How does a small protein grip a long helical surface where hydrophobic side chains lie among arginines and glutamates? It must cover the greasy patches while leaving nearby charges a partner or access to water. Here the target is a bacterial phasin family protein, and the binder is a 71-residue minibinder that meets it with two helices. All structures and binding outcomes here are computational predictions, not experimental measurements.

Target sequence: MRRVQSEGERIVGRLRRDAQSLISRTRRDSVSDLLADALKFEQTIRKRAEKAIEELEERRARIMATFEEQAGRLVETVVKGLNLVTESEVRELRRRVAHLERRVDQIGGKAA

Starting binder: MSKYEKKLARYLKANIEILKQQIESFELMIRLHKKSGSKDEDLGNGIKANKAEAKEALKDNQEHLKEVLAS

The predicted pose of the binder on its target:
Amino acid sequence: MRRVQSEGERIVGRLRRDAQSLISRTRRDSVSDLLADALKFEQTIRKRAEKAIEELEERRARIMATFEEQAGRLVETVVKGLNLVTESEVRELRRRVAHLERRVDQIGGKAA
Amino acid sequence: MSKYEKKLARYLKANIEILKQQIESFELMIRLHKKSGSKDEDLGNGIKANKAEAKEALKDNQEHLKEVLAS
Repeated sequence: MRRVQSEGERIVGRLRRDAQSLISRTRRDSVSDLLADALKFEQTIRKRAEKAIEELEERRARIMATFEEQAGRLVETVVKGLNLVTESEVRELRRRVAHLERRVDQIGGKAA
Repeated sequence: MSKYEKKLARYLKANIEILKQQIESFELMIRLHKKSGSKDEDLGNGIKANKAEAKEALKDNQEHLKEVLAS
């Protein structure tokens, strides 16, 4: 009885250790596959986000450059002509241009 | 949401605010051009076209932000 029980306990113990080793190996391989998939997914998201930001910056730069040019031409038109536009209105436009230039520089300069 | 999508959302939000302010500035510029009596139709039409571009960019950025936040 005791000798048979001792052999059975040894066999069960070995089977338990073998099963735990197999489970650990299988779990490690599955974790490795999940980690690789997660890294590929993150890399895809990074590339999409970086491309989107680049496109946003290009479009913003075009709109801002045209805005600056048009504001400058408009101010020149007012200065050169007999216009009813007041000095305060020209000053307000210049303030808005300067403000937007700072906001754009703040975004672009921090991205460097 | 990943850190890259969070960064994109911040950029979209900042761009949306800039575009709103630019649209308001284009509206002021249209009024000033009209009040000035200027005959420079290319300038006036150019300001209106750039306002339309900014409005389209605003719509696109708002839609894009909704997509990023929904993911």

Each candidate carries several binder mutations and is compared with the reference, the best design so far, which is initially the starting binder.

What is the expected binding outcome of Y4K, Q21N and M29V?

Result: Probably much diminished binding, with no reliable pose. In the reference, Y4 rests against target E42 and R46, Q21 hydrogen-bonds to target H99, and M29 nestles among target F67, Q70, A71, L74 and L93. Valine may be too short for that pocket.

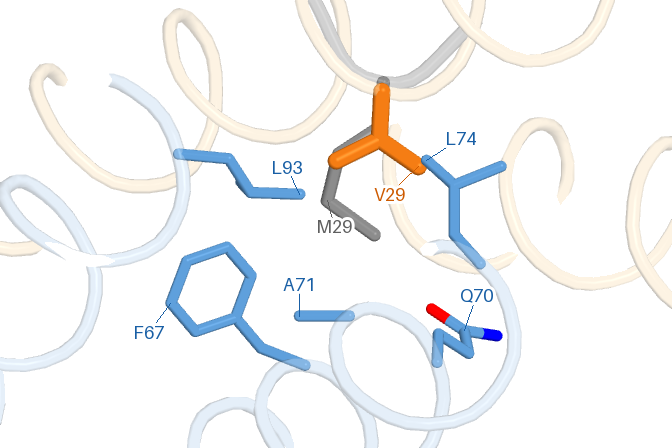
M29V laid onto the reference pose near target F67, L74 and L93, with the old side chain gray, the new one orange and target residues blue. These views use one predicted model apiece and draw its polar contacts as dashes; the text counts only contacts that most of the models share.

Do N15S, Q22N and L43V weaken predicted binding?

Result: Yes, greatly, and the model cannot place the binder with confidence. Each shortens a contacting side chain: N15 hydrogen-bonds to target R60, Q22 touches target L100, and L43 lies against target Q70, R73 and L74.

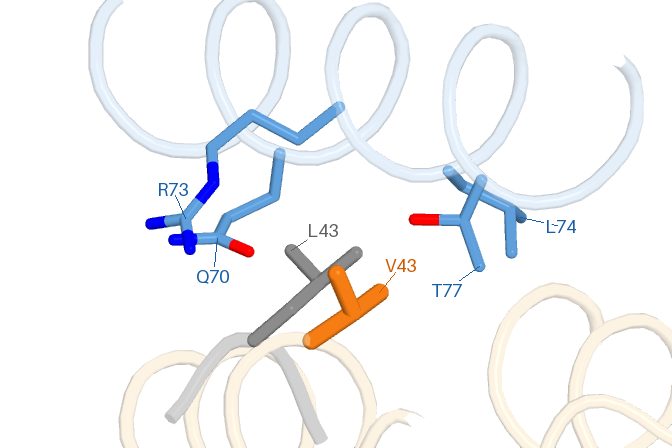
L43V beside target Q70, R73 and L74.

With H33I, S38L and L43D, would you predict a stronger or weaker binder?

Result: Weaker. I33 keeps the contact with target L74, and L38 leans more fully on target T77. D43 forms a salt bridge with target R73 but gives up leucine's packing, which a charge pair may not repay.

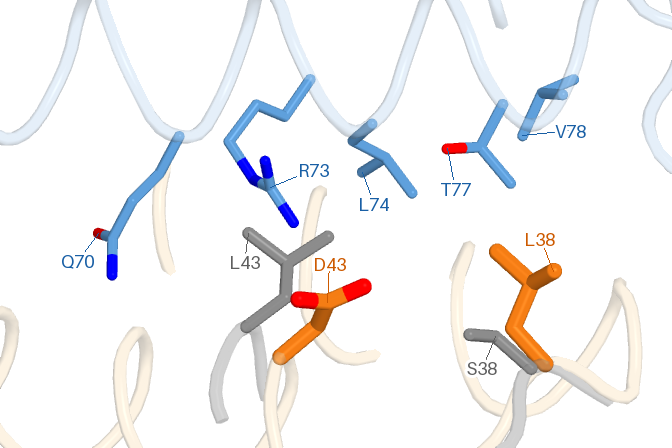
L43D and S38L near target R73, L74 and T77.

What do Y4L, I18E and M29Y do to predicted binding?

Result: They weaken it sharply, and the pose shifts. L4 moves to target D37, A38, F41 and I45. E18 pairs with target R60, abandoning isoleucine's contacts with target R103, V104 and I107. Y29 meets target L15 and L74, keeping little of methionine's pocket.

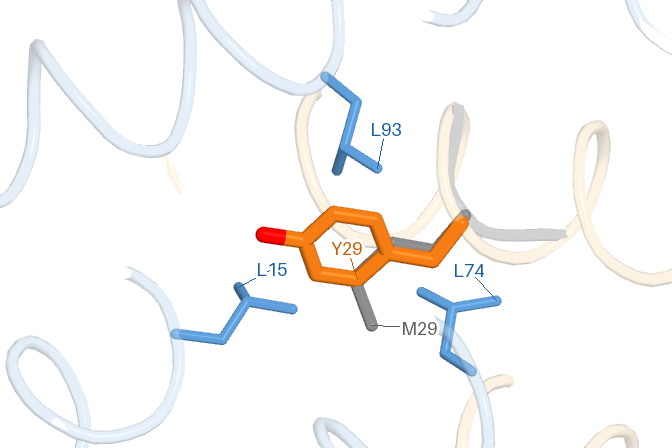
M29Y near target L15, L74 and L93, with the old binder laid onto the new pose.

Up, down or flat: how do L8I, Q21E and S25G affect predicted binding?

Result: Down. I8 trades target A52 for I53, while E21 keeps its bond to target H99 and adds a salt bridge with target R103. G25 nearly loses target F67, and glycine may also loosen the first helix.

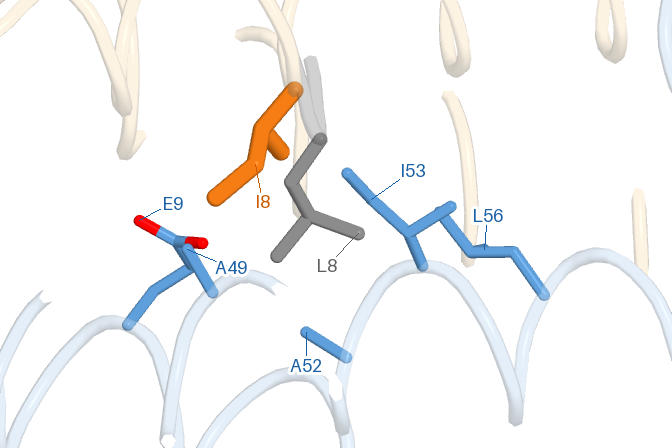
L8I among target A49, A52 and I53.

What is the expected binding outcome of L12M, N15Q and S36H?

Result: Probably far poorer binding, without a dependable pose. The original residues meet target L56, R60 and N83, respectively. The longer replacements might fit badly, but no contacts are available to test that.

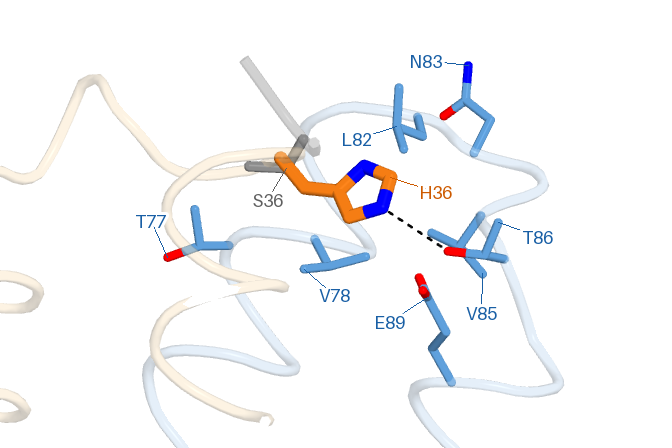
S36H near target V78, N83 and V85.

Do E5Y, Y11E and A14E weaken predicted binding?

Result: No, they strengthen it, and this candidate becomes the reference. Y5 extends the contact with target I45 to A49, plausibly covering more nonpolar surface. E14 still touches target I107. E11 keeps target I53, loses I107 and sits near the like charge of target E57, so the gain may come despite it. Binder N15 also picks up target L56.

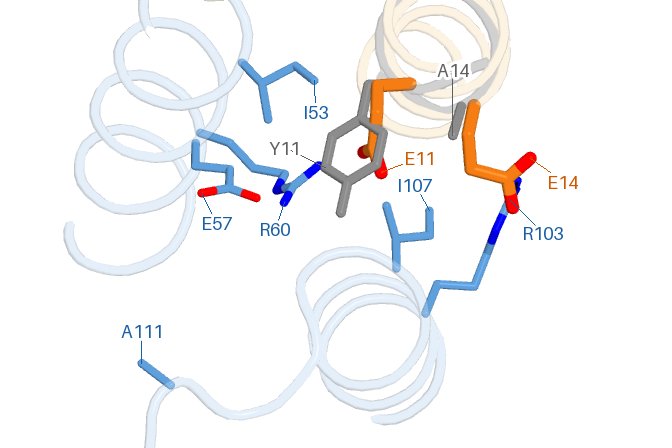
Y11E and A14E near target I53, E57 and I107.

With N15D, S36Y and A54Q, would you predict a stronger or weaker binder?

Result: Much weaker. D15 turns the hydrogen bond with target R60 into a salt bridge but leaves target L56. Y36 settles against target V78 and V85, and Q54 against target I63. Binder F26 loses I63, yet the contacts hardly explain so large a drop.

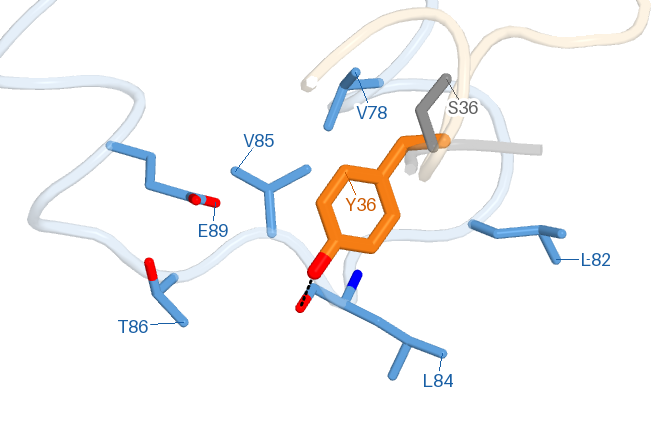
S36Y beside target V78 and V85.

What do I18L, K35R and A54V do to predicted binding?

Result: They weaken it. L18 keeps target V104 but exchanges target R103 and I107 for R60. R35 retains the salt bridge with target E89 without lysine's nonpolar contacts. V54 reaches target I63 while binder F26 and N50 lose their hold on it, suggesting crowding.

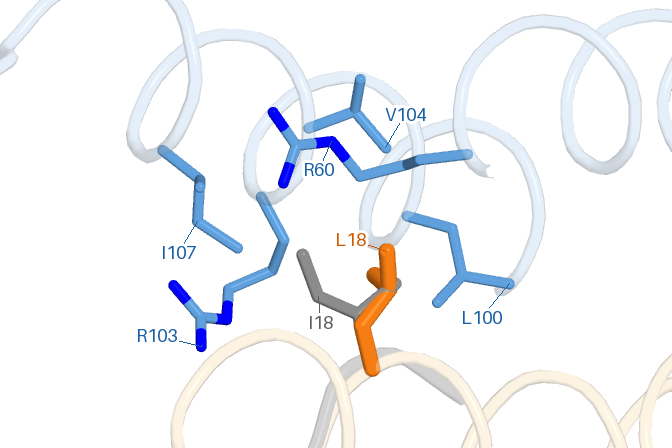
I18L among target R60, V104 and I107.

Up, down or flat: how do E14Y, L32H and N50Y affect predicted binding?

Result: Far down, with no trustworthy pose. In the reference, E14 touches target I107, L32 meets target L74, V85 and E89, and N50 hydrogen-bonds to target Q70 and the I63 backbone. Histidine may be too polar for its patch, and tyrosine is unlikely to reproduce asparagine's bonds.

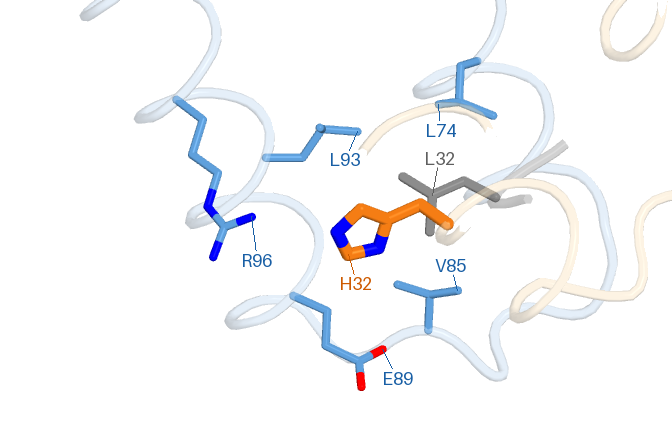
L32H near target L74, V85 and E89.

What is the expected binding outcome of E11W, N15Q and I18W?

Result: Probably greatly diminished binding. W11 spreads over target L34, I53, L56 and E57, Q15 still bonds to target R60, and W18 reaches target I63, M64 and L100 but leaves I107. Binder Y4 moves off target E42 and R46, suggesting that the bulk displaces the first helix.

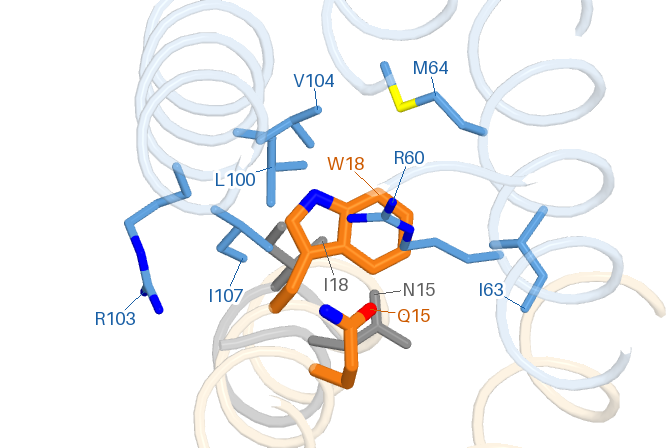
I18W and N15Q near target R60, M64 and V104.

Do L19K, Q21S and A57W weaken predicted binding?

Result: Yes. K19, like the leucine before it, only grazes target I63. W57 expands from target R59 onto L56, R60 and I63, but S21 loses glutamine's hydrogen bonds to target H99 and R103, possibly the greater effect.

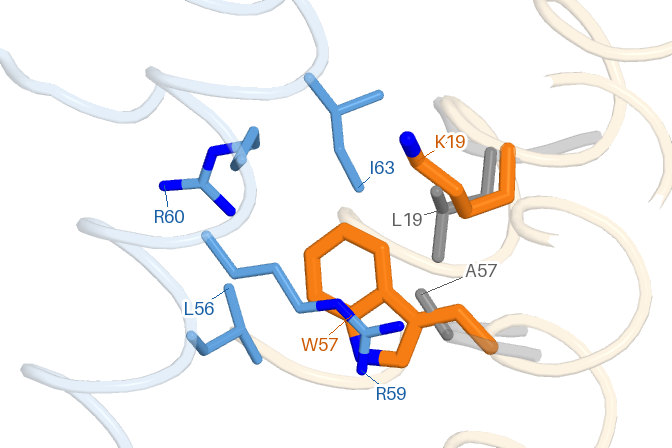
A57W and L19K near target L56, R59 and I63.

With E14F, I18Y and S36M, would you predict a stronger or weaker binder?

Result: Neither; it is comparable, and the reference stays. F14 adds target R103, Y18 keeps target V104 while swapping R103 and I107 for R60 and L100, and M36 reaches target L74, T77, N83 and V85. These larger residues seem tolerated together, without net benefit.

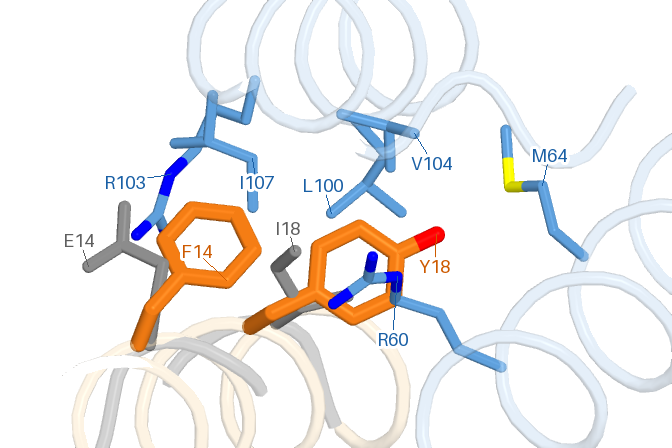
I18Y and E14F near target R103, V104 and I107.

What do E17L, Q21V and E53W do to predicted binding?

Result: They weaken it severely, leaving the pose uncertain. E17 only brushes target R103, but Q21 bonds to target H99 and R103, and E53 pairs with target R59. Hydrophobic replacements probably leave these polar groups short of partners.

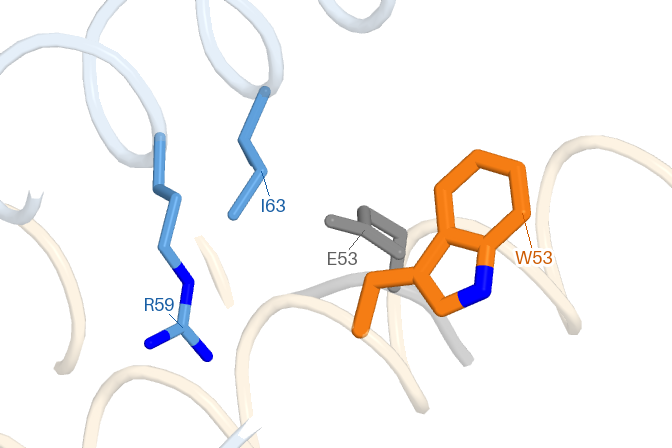
E53W beside target R59 and I63.

Up, down or flat: how do I18Q, Q21I and N50L affect predicted binding?

Result: Steeply down, with no convincing pose. Glutamine brings polarity to target V104 and I107, while the other mutations remove the side-chain amides that bond to target H99 and Q70. Any of these mismatches could contribute.

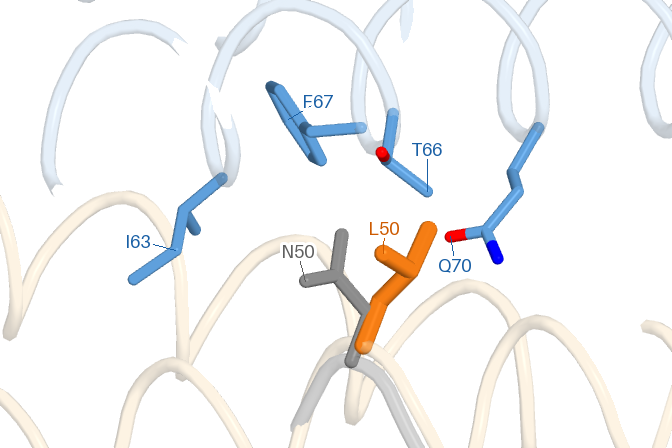
N50L laid onto the reference pose near target I63, T66 and Q70.

What is the expected binding outcome of E24K, L28A and N61L?

Result: Probably much weaker binding. K24 loses the backbone hydrogen bond with target R96 and brings a like charge, while A28 withdraws from target L93 and R96. L61 gains target A52 and L56, apparently without compensating.

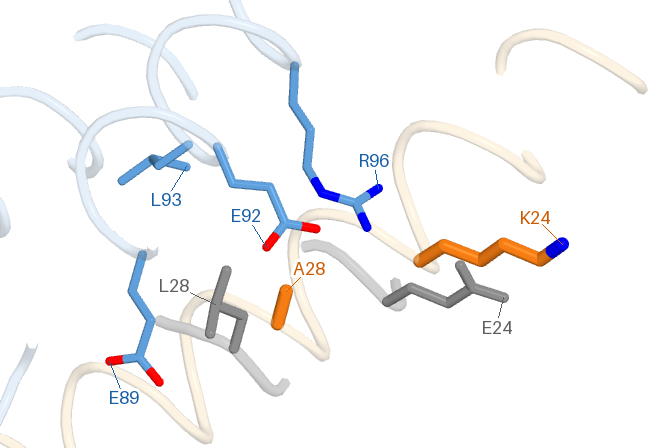
L28A and E24K near target L93 and R96.

Do Y4D, E11F and L28W weaken predicted binding?

Result: Yes, by a wide margin. D4 keeps target R46 but loses target E42 and I45. F11 adds target L56, R60 and I107, and W28 trades target R96 for E89 and E92. Losing the tyrosine may matter, though the contacts do not settle the cause.

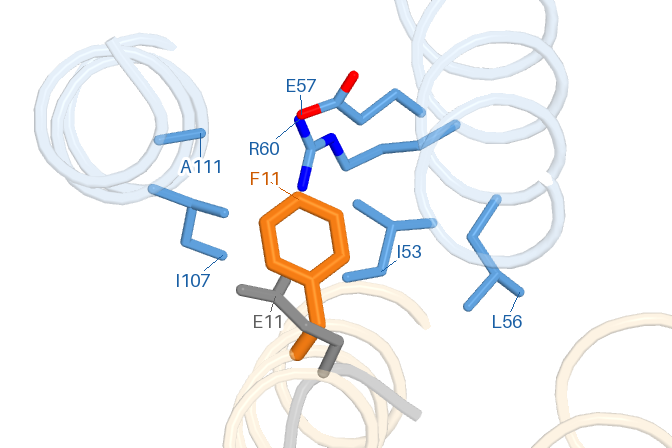
E11F among target I53, E57 and I107.

With L8F, E53Q and E56L, would you predict a stronger or weaker binder?

Result: Weaker. F8 touches target A52 just as leucine does. Binder E53 and E56 both lose their salt bridges with target R59, the likeliest cost.

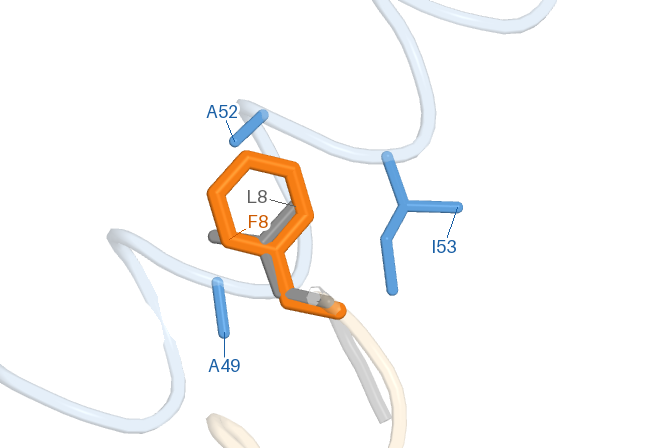
L8F near target A49, A52 and I53.

What do K20E, L28M and L32I do to predicted binding?

Result: They strengthen it, and this candidate becomes the reference. Position 20 has no lasting target contact either way. M28 keeps target L93 and R96 and adds E89 and E92, while I32 keeps target L74, V85 and E89 and adds L93. Closer packing around L93 may help, as may new bonds from binder E17 to target R103 and from binder K35 to the target L84 backbone.

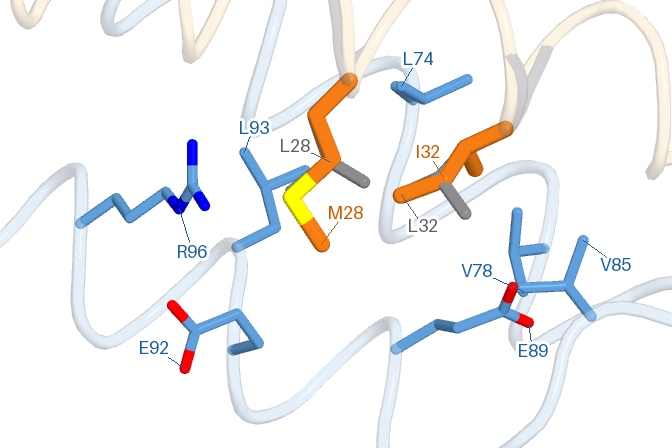
L32I and L28M around target V85, E89 and L93.

This last candidate is the best overall, carrying E5Y, Y11E, A14E, K20E, L28M and L32I. Its modelled interface is confident, and it is predicted to bind far better than the starting binder.

Final binder: MSKYYKKLARELKENIEILEQQIESFEMMIRIHKKSGSKDEDLGNGIKANKAEAKEALKDNQEHLKEVLAS

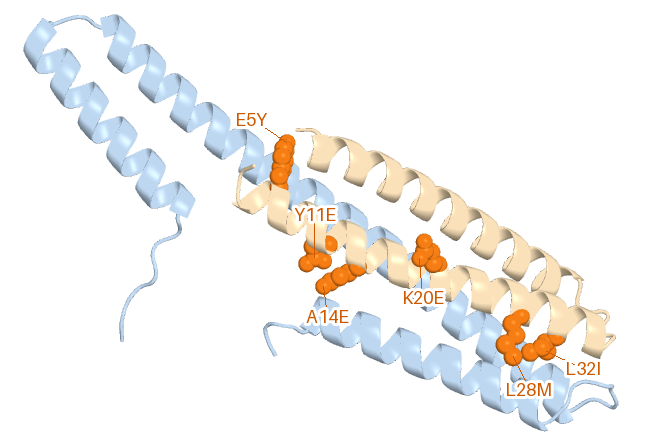
The final complex, with the target pale blue, the binder pale orange and side chains that differ from the start as orange spheres.

What does this target want? Since no mutation is tested alone, each preference is an inference. The predictions favor a nonpolar stripe along the binder's first helix: tyrosines at 4 and 5 near target R46 and I45, leucines at 8 and 12 against target A52 and L56, and isoleucine at 18 against target V104 and I107. The stripe continues with F26 on target I63 and F67, and flexible or branched side chains at M28, M29 and I32 around target L74 and L93. Binder L43 covers L74 from the second helix.

They also favor keeping the binder's amides, N15, Q21 and N50, for target R60, H99 and Q70; every candidate replacing one fares worse. Acids at binder 17, 40, 53 and 60 suit target R103, R73 and R59, and binder K35 suits target E89.

The predictions argue against shortening the well-packed side chains, exchanging them for charges, or replacing polar partners with hydrophobic ones. Large aromatic rings warrant caution, since they often add contacts without improving predicted binding.